Researcher: An aspartate sits on an exposed loop of the target, the bacterial UPF0735 ACT domain-containing protein BWY81_01185, and an antibody Fv is modelled against that loop and the neighbouring helices.

The target is: MLKDYLIVEKSALPDYFLKVVEARRLLESGAVQQVSNVCEQVGISRSTYYKYKDKVIEPSKLPVGRKAVLLLMLNHESGVLSKVLNRLSGFGVNILTITQSLPIHDRASVTISMDISELNDSLEALLTSLEEAPGVEMLKLVAVE

The starting design is: VH: EVQLQQSGAELVKPGASVKLSCTASGFTFTSYVIHWVKQRPEQGLEWIGRINPRTGRAKYDPKFQGKATITADTSSNSAYLQLSSLTSEDTAVYYCSRPDGGPFFHYWGQGTLVTVSA VL: DIQMTQSPSSLSASLGGKVTITCKASQDIDDLLAWYQHKPGKGPRLLIHYASTLAPGIPSRFSGSGSGRDYSFSISNLEPEDIATYYCLQFLQGFTFGGGTKLEIK

How do they meet?

Modeller: All structures and binding outcomes here are predicted, not measured. Numbering is sequential along each chain; antibody residues are marked heavy or light, and unmarked ones are the target's. The aspartate is Asp121, and the heavy chain lies along its loop, starting at Ser117. The light chain mainly faces the helix from Lys83 to Gly90.

Researcher: Is heavy F27H+Y32H+D100K harmful or helpful?

Modeller: Helpful, by prediction, so this variant becomes the working design. Heavy His32 hydrogen-bonds to Asp121, which the tyrosine only grazed. Heavy Lys100 brings a positive charge just within reach of it, while heavy position 27 still has no stable contact. Elsewhere, heavy Arg50 gains a salt bridge to Glu118 and heavy Asn52 bonds to the loop, though backbone bonds to Leu119 and Asn120 go. A better match to this acidic loop is plausible, but no single edit can take the credit.

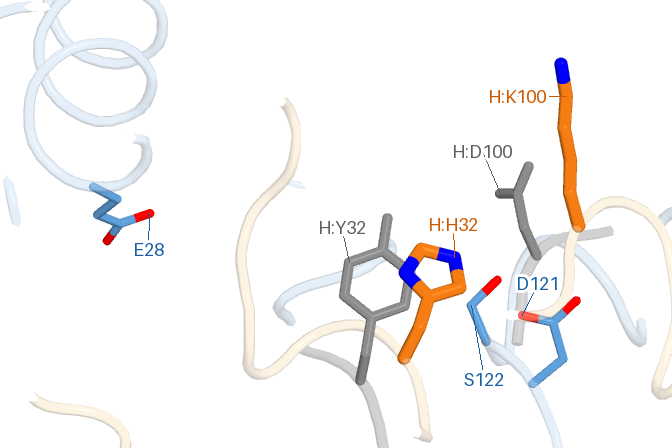
Heavy Y32H and D100K near Glu28, Asp121 and Ser122, with old side chains gray, new ones orange and target residues blue. These views use one predicted model apiece and draw its polar contacts as dashes; the description keeps to bonds found in a majority of the models.

Researcher: Does the heavy R50Y variant bind more tightly than the working design?

Modeller: No, it is predicted to bind far less tightly. The arginine holds Glu118 by both a salt bridge and a backbone hydrogen bond. Tyrosine keeps neither, probably because a rigid, neutral ring cannot replace a flexible, positive side chain there.

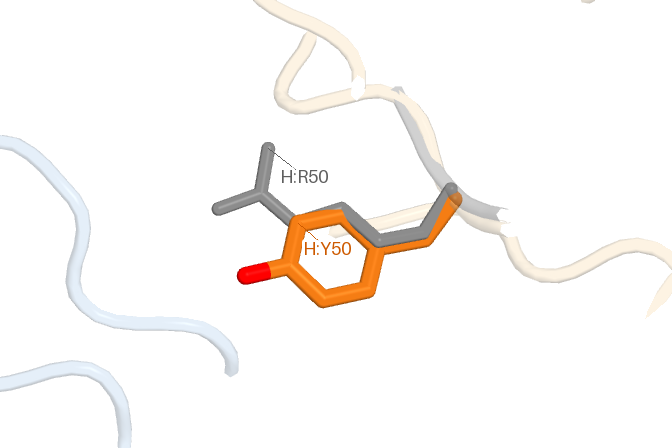
Heavy R50Y, with the old binder laid onto the new pose and no target residue near enough to draw.

Researcher: Does light D31L raise, lower or preserve binding?

Modeller: It lowers predicted binding sharply. Light Asp31, in CDR-L1, forms a salt bridge with Lys83, whereas leucine finds no lasting partner. Losing that charge pair is the likely cost.

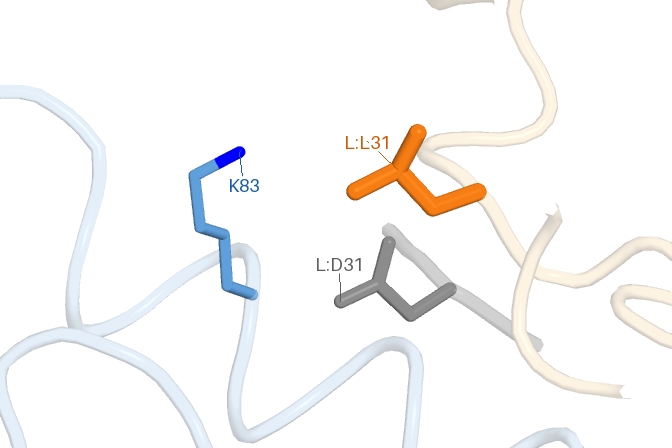
Light D31L beside the target's Lys83.

Researcher: Is heavy K59A + light D30L+Y50W harmful or helpful?

Modeller: Very harmful, the prediction suggests. In the working design, light Asp30 pairs with Lys83 and bonds to Asn86, light Tyr50 rests against Arg87 and bonds to Ser129, and heavy Lys59 brushes Glu118. The variant cannot be placed reliably on the target, so its contacts are unknown and the blame cannot be divided.

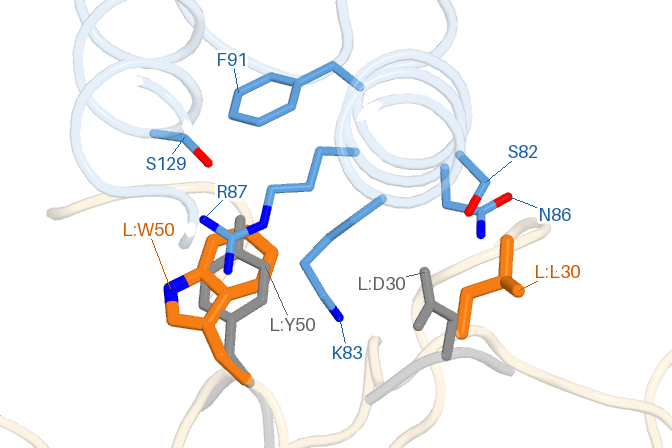
Light Y50W and D30L laid onto the earlier design's pose, near Lys83, Asn86, Arg87 and Ser129.

Researcher: Does the light L33V variant bind more tightly?

Modeller: Yes, more tightly in the model, and the edit is carried forward. Neither side chain at this CDR-L1 position holds a contact with the target, but nearby light Asp31 switches its salt bridge from Lys83 to Arg87. The smaller valine may let the loop settle differently; the contacts alone do not explain the gain.

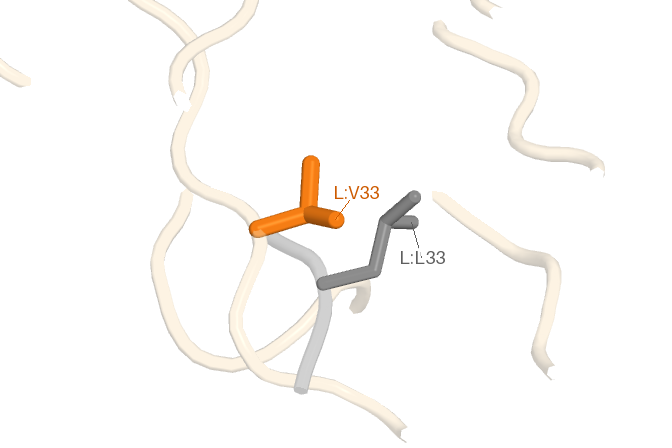
Light L33V, with no target residue close enough to draw.

Researcher: What does heavy P99V+K100R+G101K do to binding?

Modeller: It greatly lowers computed binding. In CDR-H3, heavy Val99 lies against Asp121 as the proline did, and heavy Arg100 skims Ala125 instead of Asp121. Heavy Lys101 gains a salt bridge to Glu132 but lacks the glycine's backbone bond to Asp121. The pose shifts, and heavy His32 and heavy Asn52 lose their bonds to the loop. Those losses may outweigh the new charge pair, though the edits cannot be separated.

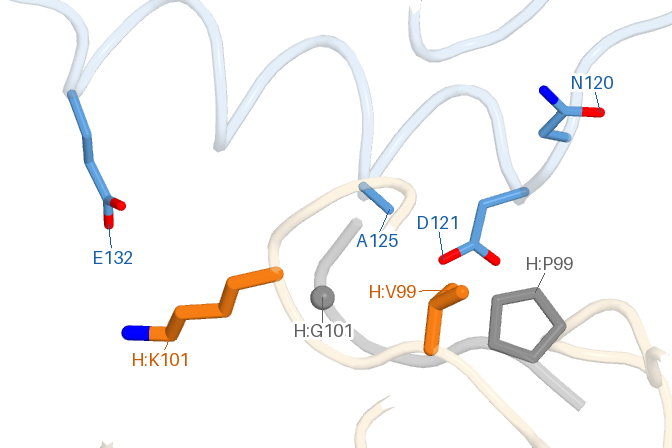
Heavy G101K and P99V with Asn120, Asp121, Ala125 and Glu132.

Researcher: Is heavy G102D harmful or helpful?

Modeller: Helpful, as modelled, and it joins the working design. The glycine's backbone bonded to Asp121; the aspartate instead sits against Phe91 and hydrogen-bonds to Ser129. The antibody shifts, bringing heavy Val33 onto Asp121 and heavy His35 onto Asn120, while heavy His32 loses its Asp121 bond and heavy Arg50 its salt bridge. A short polar side chain anchoring CDR-H3 to the helices seems worth that trade.

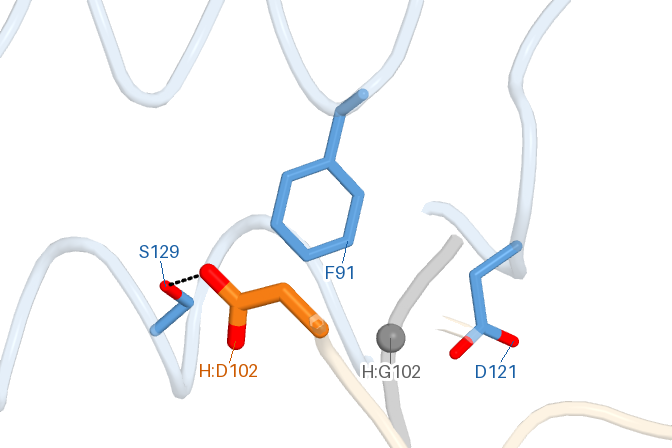
Heavy G102D with Phe91, Asp121 and Ser129.

Researcher: Does heavy V33H give tighter binding than the working design?

Modeller: No, much weaker binding is expected. The valine, in CDR-H1, touches Asp121, while histidine spreads across Leu119, Asn120 and Asp121 and bonds to the Leu119 backbone. However, heavy Arg50, heavy Arg57 and heavy Lys59 lose their packing against Ser117 or Glu118. The larger ring may win its contacts at CDR-H2's expense.

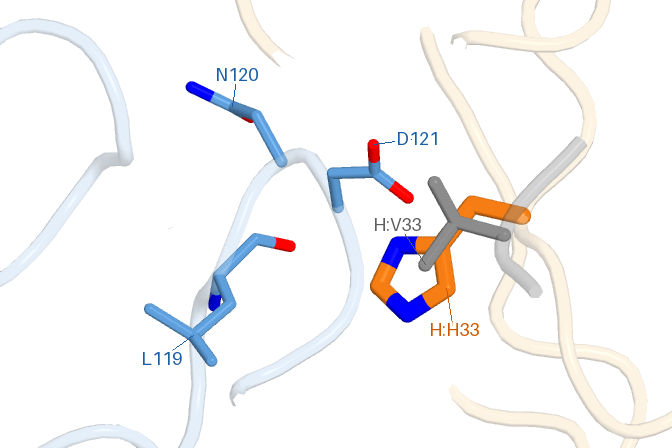
Heavy V33H with Leu119, Asn120 and Asp121.

Researcher: Does heavy H27T raise, lower or preserve binding?

Modeller: It roughly preserves predicted binding, and the working design keeps histidine. That side chain only brushes Glu28, and threonine makes no stable contact, so little seems at stake at this edge of the site.

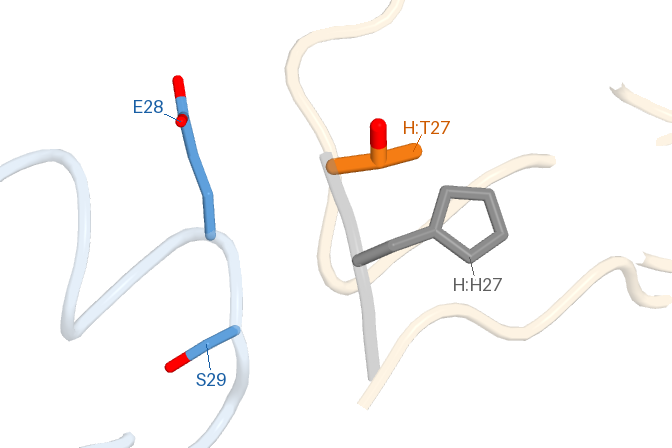
Heavy H27T near Glu28 and Ser29.

Researcher: Is heavy G26L+K59D + light D30N harmful or helpful?

Modeller: Strongly harmful, according to the prediction. Heavy Lys59 by now bonds to Asn120 and the Glu118 backbone; aspartate there puts a negative charge beside that glutamate. Light Asn30 lacks the aspartate's salt bridge to Lys83 and hardly reaches Asn86, and heavy Leu26 loses the glycine's faint touch on Ser29. The pose also moves. Both charge changes look unfavourable, but neither is tested alone.

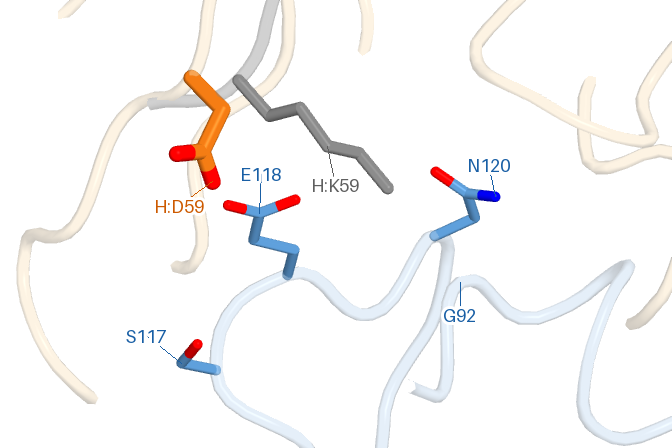
Heavy K59D with Gly92, Ser117, Glu118 and Asn120.

Researcher: Does the heavy G101L variant bind more tightly?

Modeller: No, far less tightly in the model. Leucine lies against Glu124 and Ala125, but the glycine's backbone bond to Asp121 disappears, as it does in the lysine variant. Glycine may permit a CDR-H3 shape or a close approach that these side chains prevent.

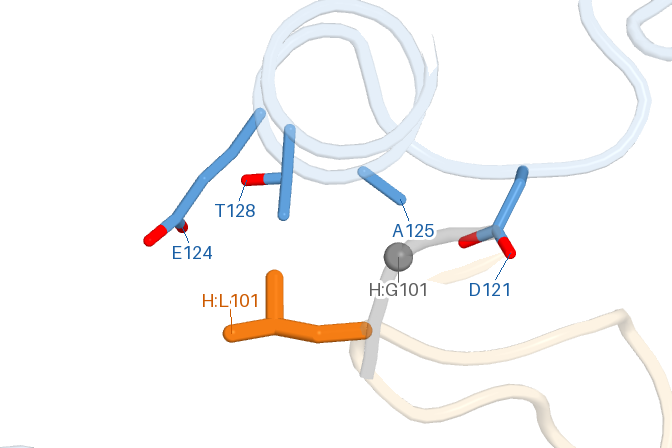
Heavy G101L with Asp121, Glu124, Ala125 and Thr128.

Researcher: How does light Y50T affect binding?

Modeller: It lowers expected binding by a wide margin. This CDR-L2 tyrosine leans on Arg87 and now hydrogen-bonds to both Arg87 and Ser129. Threonine also has a hydroxyl but keeps none of these contacts, presumably because it is too short.

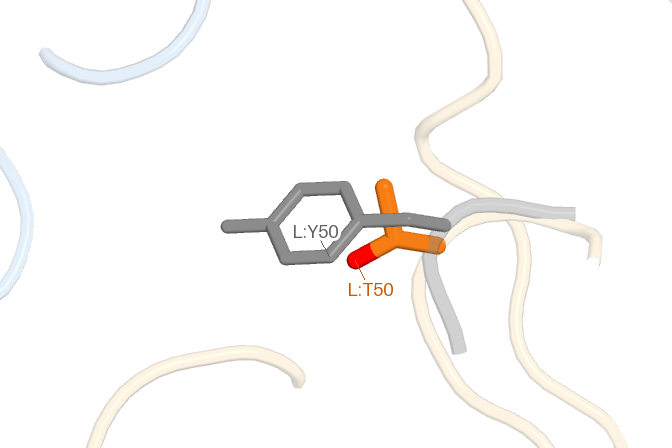
Light Y50T, with the old binder laid onto the new pose and no target residue within drawing range.

Researcher: Is heavy R54Q harmful or helpful?

Modeller: Neither, by prediction, so arginine stays. It bonds to the Lys61 backbone and rests on Pro63, whereas glutamine only grazes Pro63. These CDR-H2 contacts apparently contribute little.

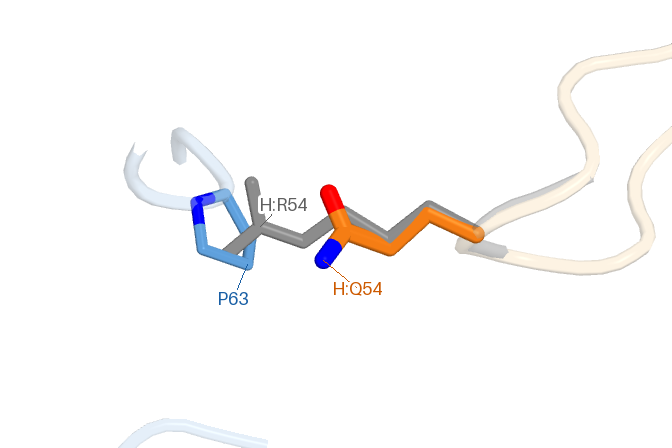
Heavy R54Q near Pro63, with the old binder laid onto the new pose.

Researcher: Does heavy R54V+P99R + light D30Q bind more tightly than the working design?

Modeller: No, its predicted binding is far weaker, and no dependable pose emerges. Besides replacing heavy Arg54, it removes the proline lying against Asp121 and the light-chain charge that pairs with Lys83. Every variant replacing light Asp30 fares badly, but always alongside other edits, so that residue's importance remains an inference.

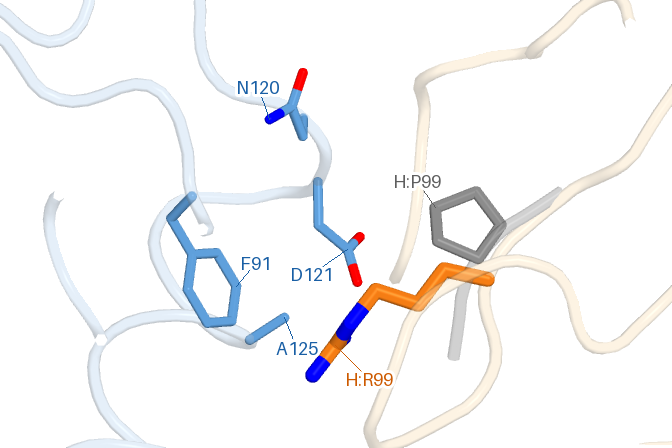
Heavy P99R laid onto the earlier design's pose, with Phe91, Asn120, Asp121 and Ala125.

Researcher: Which design comes out best overall?

Modeller: The one carrying heavy F27H+Y32H+D100K+G102D and light L33V. It is predicted to bind far better than the start, with a confidently modelled interface.

Its sequence is: VH: EVQLQQSGAELVKPGASVKLSCTASGHTFTSHVIHWVKQRPEQGLEWIGRINPRTGRAKYDPKFQGKATITADTSSNSAYLQLSSLTSEDTAVYYCSRPKGDPFFHYWGQGTLVTVSA VL: DIQMTQSPSSLSASLGGKVTITCKASQDIDDLVAWYQHKPGKGPRLLIHYASTLAPGIPSRFSGSGSGRDYSFSISNLEPEDIATYYCLQFLQGFTFGGGTKLEIK

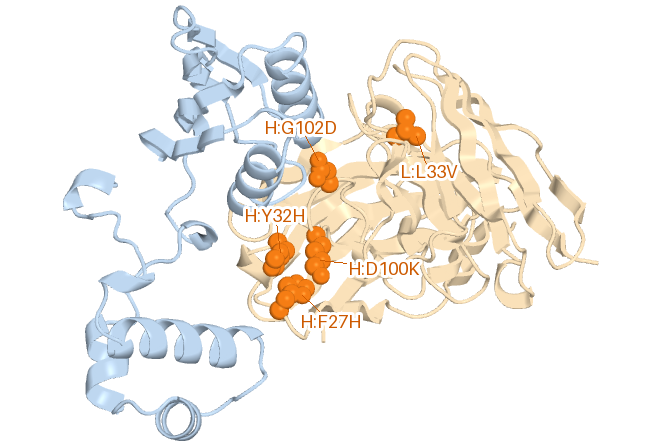
The whole final complex, with the target pale blue, the binder pale orange and side chains that differ from the start as orange spheres.

Researcher: What does this target want from a binder?

Modeller: The predictions favor matching two oppositely charged patches. At the acidic loop, they favor long, positive hydrogen-bond donors, heavy Arg50 and heavy Lys59, by Glu118. Compact residues suit Asp121: heavy Val33, heavy Pro99 and heavy Gly101. Rings surround Asn120: heavy His35, heavy Phe104 and light Phe95.

On the helices, they favor acidic light Asp30 and light Asp31 facing Lys83, and light Leu92 against Asn86 with its backbone bonded to Ser89 and Gly90. Light Tyr50 supplies the ring and hydroxyl that reach Arg87 and Ser129, and heavy Asp102 a short polar link to Phe91 and Ser129.

Heavy positions 27 and 54 appear more tolerant. The predictions argue against removing the charges that face either patch, placing an acid beside Glu118, shortening light Tyr50, or adding bulk at heavy positions 33 and 101, even when the larger side chain makes new contacts of its own.